# Fitting a minibinder to a bacterial nuclease

A tyrosine on a β-strand marked the binding site on this target, a putative pre-16S rRNA nuclease from bacteria. Its aromatic ring, together with a nearby loop and several helices, formed the surface for an 82-residue helical minibinder.

Target sequence: MAKVLGLDVGDSKIGIAISDRLGYIAYGVAILKRKNVQRDILYIQKLIRDYHVDELVVGLPIKMDGRRSRQTEKTLIFTKLLRKHLDVPVYTWDERLTTVEAIKTLKSGNIRRKDRARLIDKVAATIILQSYLDRKNYTHAPLDASL

Starting binder: PDDEVRLAGAVIVQLFAAAARRIKDKALRRELASEAVENMDEMLRPFFKLVFTEEELRGIDERVFQEVVREGKRVMRRVGRE

In the starting design, binder residues F16, M43 and F47 gathered around that tyrosine, Y27. All structures and binding changes here were computed, not observed in an experiment. Each step was compared with the parent sequence, meaning the best design up to that point, and substitutions were carried forward only where stated.

## Step 1: F16Y and A19L

With F16Y and A19L, predicted binding weakened sharply relative to the parent sequence. On the binder's first helix, F16 had rested against target Y27, and A19 against target I25 and Q130. The variant could not be placed reliably on the target. The added hydroxyl or the bulkier leucine may have disturbed the fit, but their effects could not be separated.

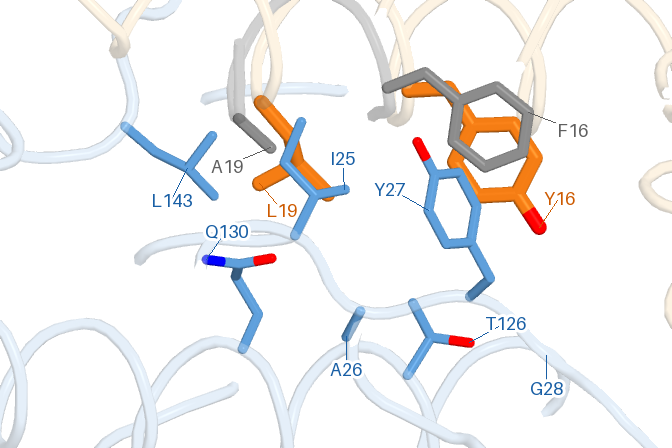
F16Y and A19L, with old side chains in gray, new ones in orange and target residues, including I25, Y27 and Q130, in blue. These views use one predicted model apiece and draw its polar contacts as dashes; the text follows the consensus of the predictions, so the two can differ.

## Step 2: A19W

Given A19W, the variant was expected to fall far short of the parent sequence in binding. Tryptophan put a double ring where only a methyl group had met target I25 and Q130, and no dependable binding geometry emerged. Crowding was the likely cause.

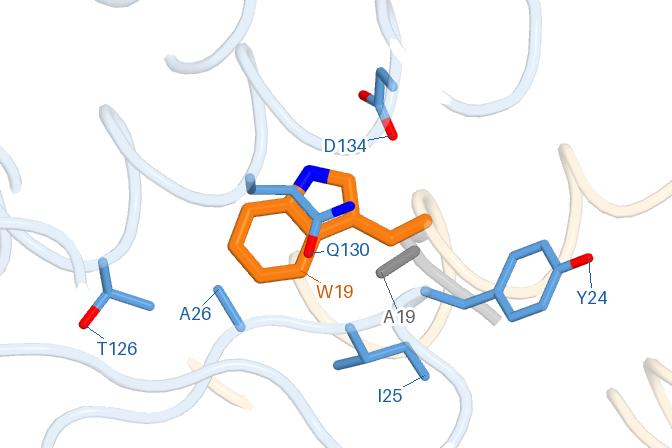
A19W with target I25, A26 and Q130.

## Step 3: R22N

Were the binder to take on R22N, the predicted result would be essentially no change in binding. R22, at the end of the first helix, had formed a salt bridge with target D134 and leaned on Y138. Asparagine lost the bridge but stayed against Y138, adding a hydrogen bond through the backbone. That bond may have offset both the missing bridge and the contacts lost by binder L7 and L15.

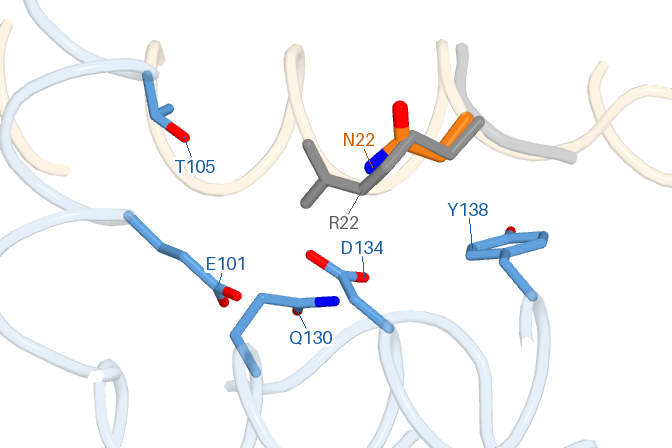
R22N with target D134 and Y138.

## Step 4: R22S

Judged against the parent sequence, the R22S variant's modelled hold on the target was far looser. Serine has neither the charge nor the reach that arginine brought to target D134 and Y138, and the complex became uncertain. Since asparagine had managed without the charge, serine's small size was the more plausible problem.

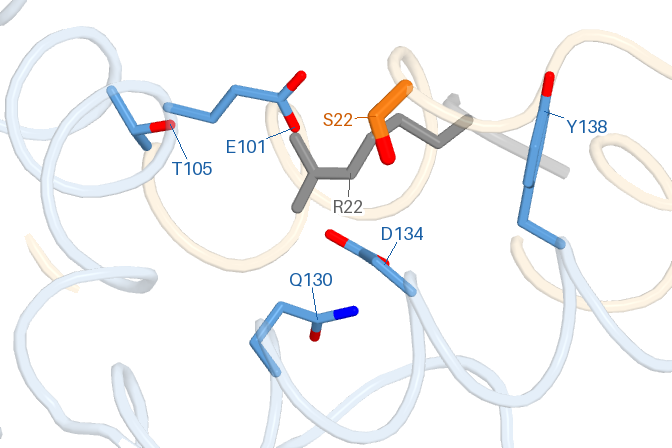
R22S with target Q130, D134 and Y138.

## Step 5: E4Y and R22A

For E4Y with R22A, the prediction was weaker binding. The pair removed the charges behind salt bridges at opposite ends of the first helix, from binder E4 to target R118 and from binder R22 to target D134. No reliable structure showed what replaced them, and either substitution could have been responsible.

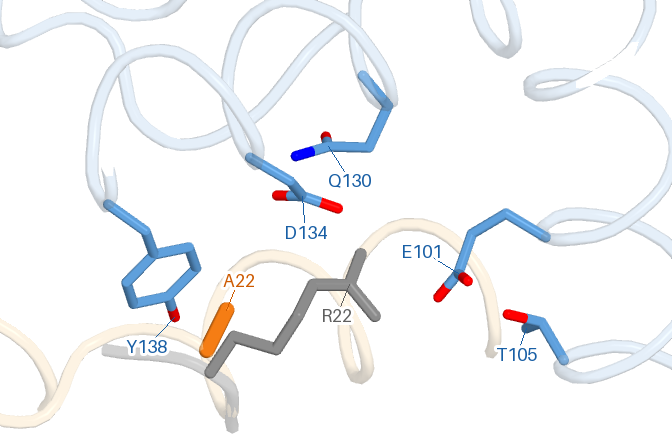
R22A, overlaid on the earlier design's pose, with target D134 and Y138.

## Step 6: L15Q and P46L

Given L15Q and P46L, the binder was expected to trail the parent sequence by a wide margin. L15 had touched target T105, while P46, in the second helix, had sat against target V29. Glutamine made the first position polar and leucine enlarged the second, but without a trustworthy model of the complex the cause stayed unclear.

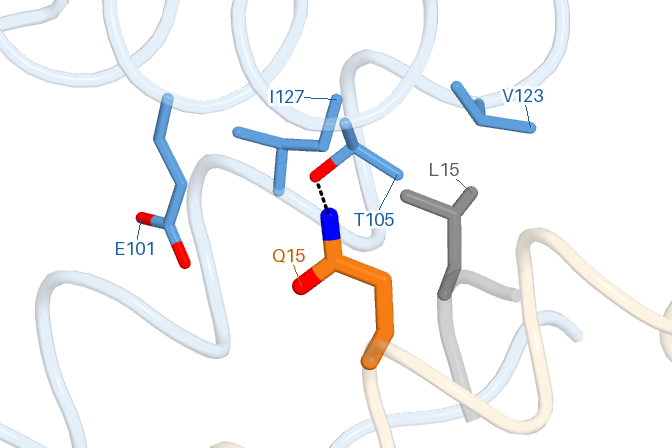
L15Q with target T105, V123 and I127.

## Step 7: A19Q

Adopting A19Q would bring a large predicted loss of binding. Glutamine could in principle hydrogen-bond with target Q130, alanine's neighbour, yet the variant found no convincing placement. A flexible polar side chain had now fared as poorly as an aromatic one, suggesting that space was the constraint at position 19.

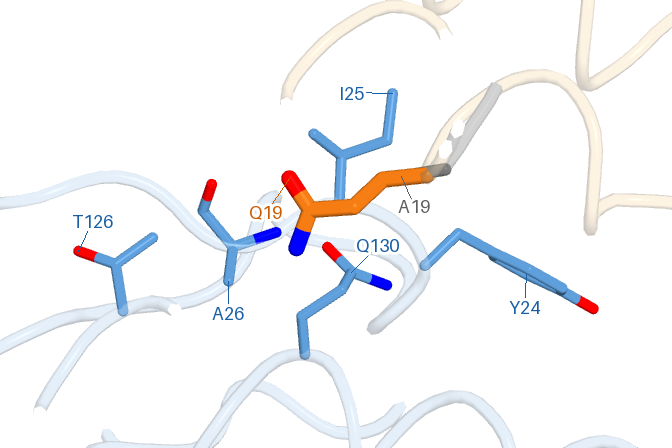
A19Q, overlaid on the earlier design's pose, with target I25 and Q130.

## Step 8: A18H

The A18H variant's computed hold was neither clearly firmer nor looser than that of the parent sequence. Alanine, on the first helix, had lain against target T105, whereas histidine only grazed T105 and E101. The position probably sat at the rim of the interface, where a ring could fit without adding much.

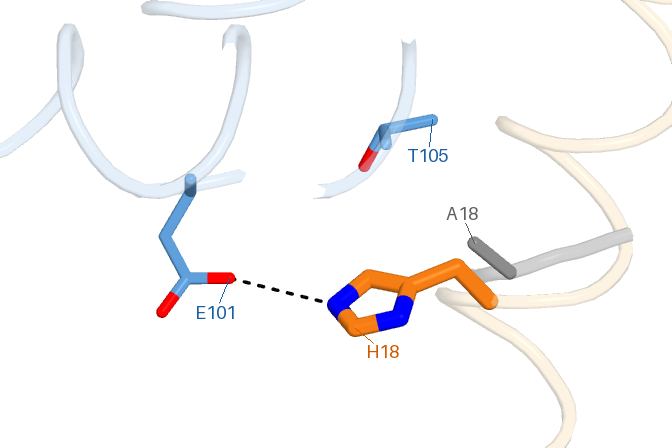
A18H with target E101 and T105.

## Step 9: L32F

With L32F, predicted binding was greatly weakened. L32, on the second helix, had met D20 and Y24 in the target's loop. Phenylalanine kept the position hydrophobic, but the binder's placement became uncertain, perhaps because the rigid ring needed more room than the loop offered.

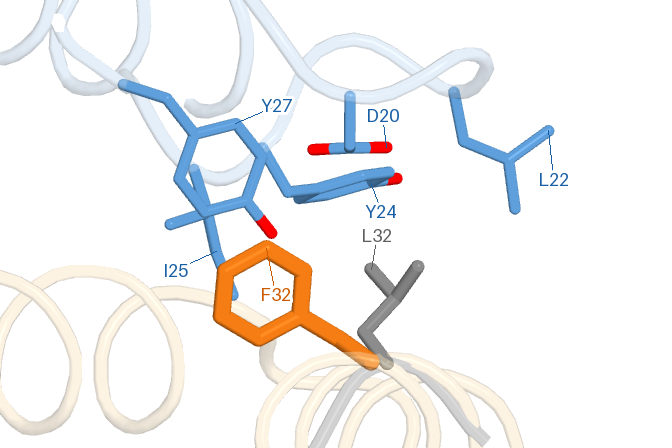
L32F, overlaid on the earlier design's pose, with target D20, Y24 and I25.

## Step 10: L32V

Given L32V, the variant was expected to far surpass the parent sequence in binding. Valine kept the contact with target Y24 and traded the charged D20 for the nonpolar L22 and I25. The shorter side chain apparently let the helix settle against the loop's hydrophobic residues.

Elsewhere, binder L15, F16 and E31 gained contacts with target A102, I25 and L22, respectively, although binder E4 lost its salt bridge and L7 and A19 lost some packing. This variant became the parent sequence.

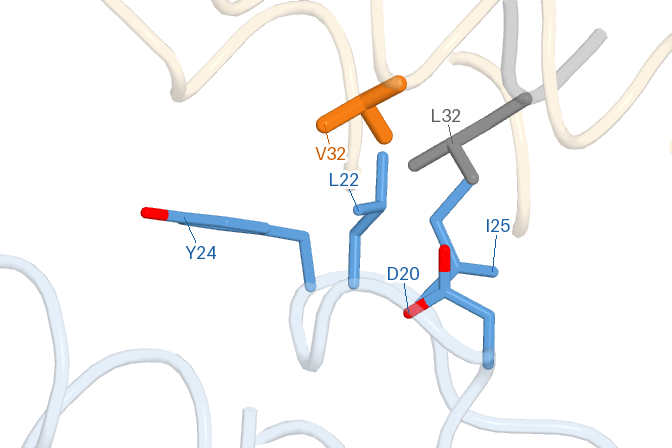
L32V with target D20, L22, Y24 and I25.

## Step 11: E35N and P46G

Were the binder to take on E35N and P46G, the predicted result would be an improvement in binding. E35 had formed a salt bridge with target R21 and touched L22; asparagine stayed against R21 with a hydrogen bond instead. Glycine merely brushed target G28 and V29, where proline had rested on V29.

Binder F47 also gained contacts with target Y27 and T126, while binder L50 left target I31. Removing a proline may have relaxed the second helix, but neither substitution was tested alone. Both were carried forward.

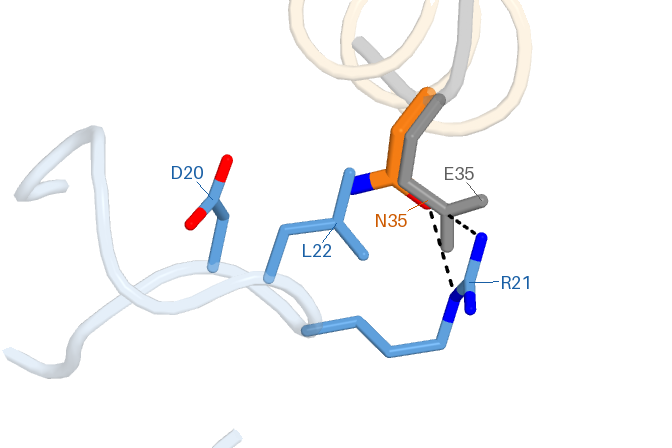
E35N with target D20, R21 and L22.

## Step 12: R22L and F47W

Judged against the new parent sequence, the variant with R22L and F47W had a looser modelled hold. Leucine still touched target D134 and Y138 but could not form arginine's salt bridge. Tryptophan kept phenylalanine's contacts with target Y27, V123 and T126 and added a hydrogen bond to the backbone of A26. The loss of a polar group at 22, or the extra bulk at 47, may have outweighed that bond.

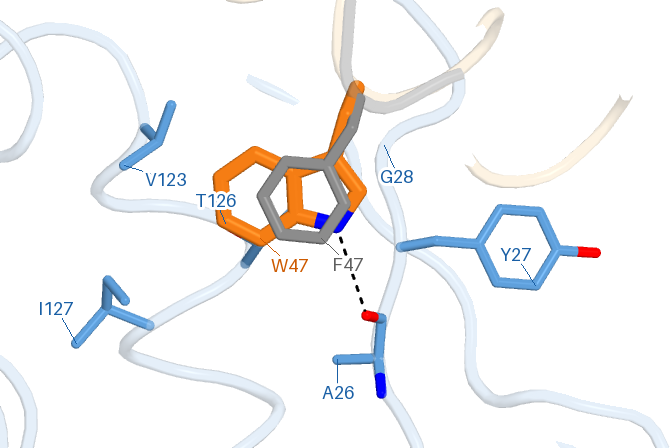
F47W with target A26, Y27, V123 and T126.

## Step 13: A18H and N35W

For A18H with N35W, computed binding weakened. Histidine sat against target T105, which alanine now only skimmed. Tryptophan spread across target D20, R21 and Y27 but gave up asparagine's hydrogen bond to R21. Binder E31 gained a salt bridge to that arginine, while binder M43 lost target I25. Because A18H had been neutral earlier, tryptophan was the likelier cause, though the parent sequence had since changed.

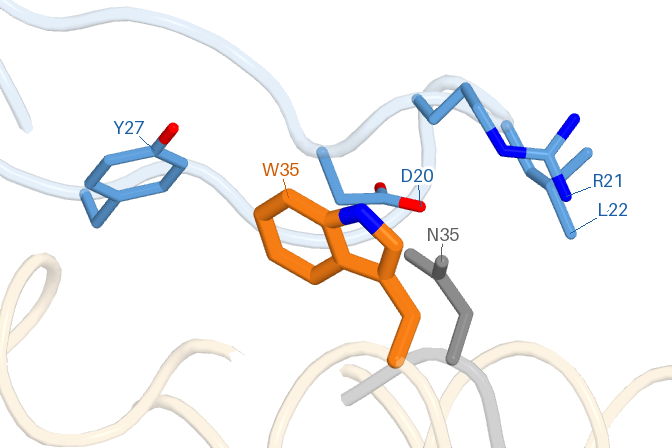
N35W with target D20, R21 and Y27.

## Step 14: F47S

Given F47S, the variant was expected to bind better than the parent sequence. Serine gave up the ring's contacts with target Y27, V123 and T126, and instead hydrogen-bonded to the backbone of target G28 through both its hydroxyl and its own backbone.

Binder Q14, K49 and L50 picked up target L106, A30 and I31, respectively, with L50 leaving A30. A small polar residue plausibly let the helix approach the strand and satisfy its backbone groups. F47S joined the parent sequence.

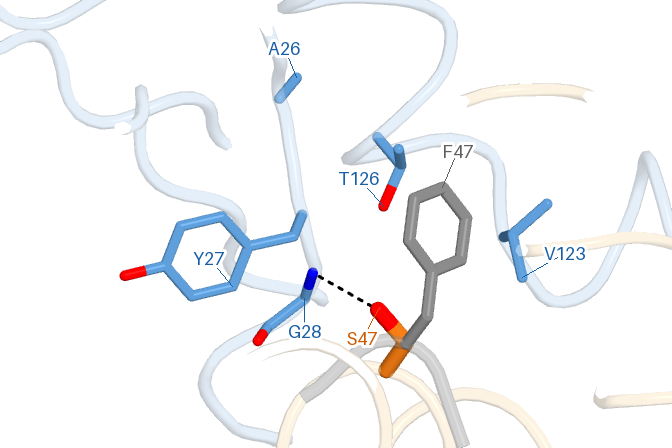
F47S with target Y27, G28, V123 and T126.

## Step 15: V32F and G46N

Taking on V32F and G46N would cause a large predicted loss of binding. Phenylalanine touched target D20 and I25 but lost valine's contacts with L22 and Y24. Asparagine reached target Y27, where glycine had skimmed G28 to A30. The hydrogen bonds from binder N35 to target R21 and from binder E42 to target Y27 disappeared. The result echoed step 9, although G46N may have contributed.

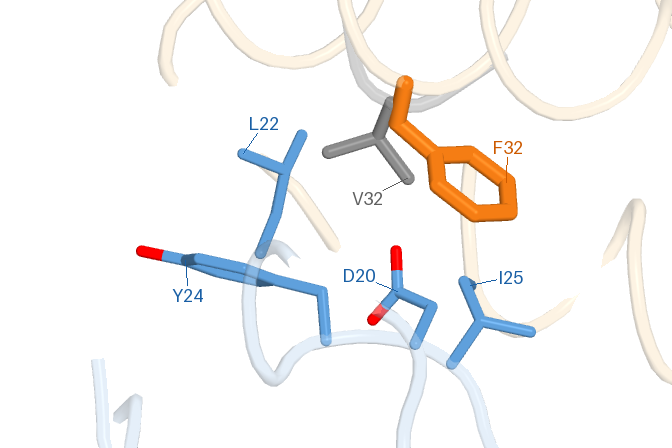
V32F with target D20, L22, Y24 and I25.

## Step 16: S47P and L50I

With S47P and L50I, the binder's predicted hold was looser than that of the parent sequence. Proline lay against target Y27 and G28 but, lacking a hydroxyl and a backbone NH, did not reproduce serine's hydrogen bonds. Isoleucine kept leucine's contacts with target G28 and I31 and exchanged V123 for A30. The missing bonds offered a reasonable explanation, though proline's effect was not isolated.

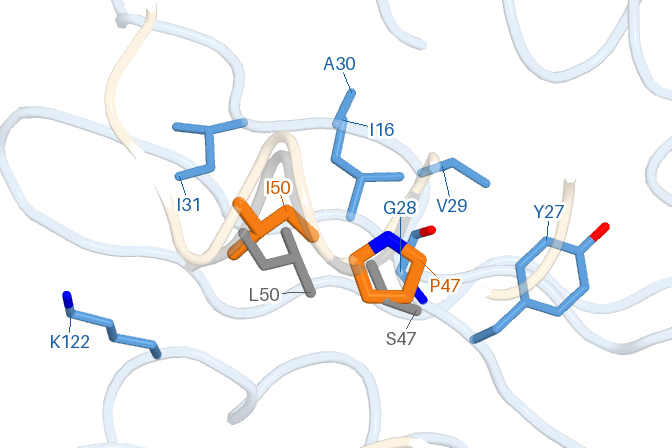
S47P and L50I with target Y27, G28, A30 and I31.

## Step 17: L7K

For L7K, predicted binding was about unchanged. Early in the first helix, leucine had touched target D115 and L119. Lysine formed a salt bridge with D115 and let go of L119, apparently an even trade of hydrophobic contact for charge pairing. The parent sequence kept its leucine.

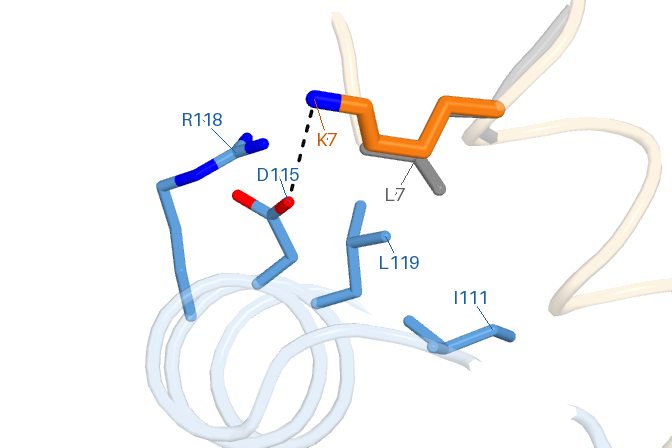
L7K with target D115 and L119.

## The best design and what this target wants

The best design carried L32V, E35N, P46G and F47S. It was predicted to bind far better than the starting binder, with a confidently modelled interface.

Final binder: PDDEVRLAGAVIVQLFAAAARRIKDKALRREVASNAVENMDEMLRGSFKLVFTEEELRGIDERVFQEVVREGKRVMRRVGRE

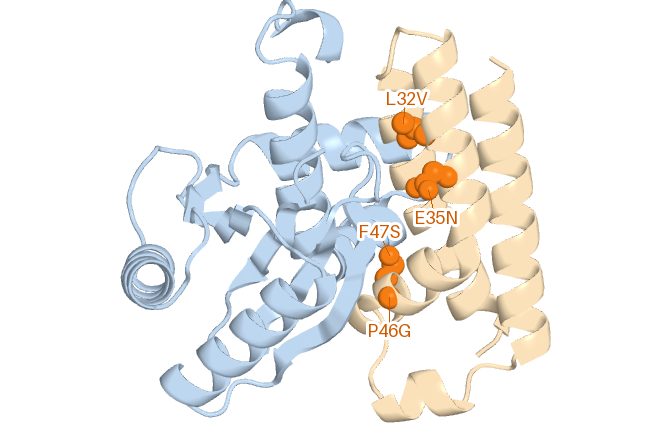
The final complex, with the target in pale blue, the binder in pale orange and side chains that differ from the start as orange spheres.

The predictions favored a hydrophobic face with compact side chains at a few sensitive positions. Binder F16 and M43 covered target I25 and Y27, binder V11 met target L106, I111 and L119, and binder L50 spanned target I31 and V123. Position 32 did best with valine against the target's loop, and position 47 with serine bonded to the backbone of target G28. Alanine was preferred at 19. Asparagine at 35, bonded to target R21, and glycine at 46 were favored as a pair.

At position 22, facing target D134 and Y138, arginine and asparagine served about equally, while serine did much worse. Lysine at 7 and histidine at 18 were tolerated on their own. Above all, the predictions argued against larger side chains at 19 and phenylalanine at 32. They also cautioned against tryptophan at 35 or 47 and proline at 47, though that evidence came only from paired substitutions.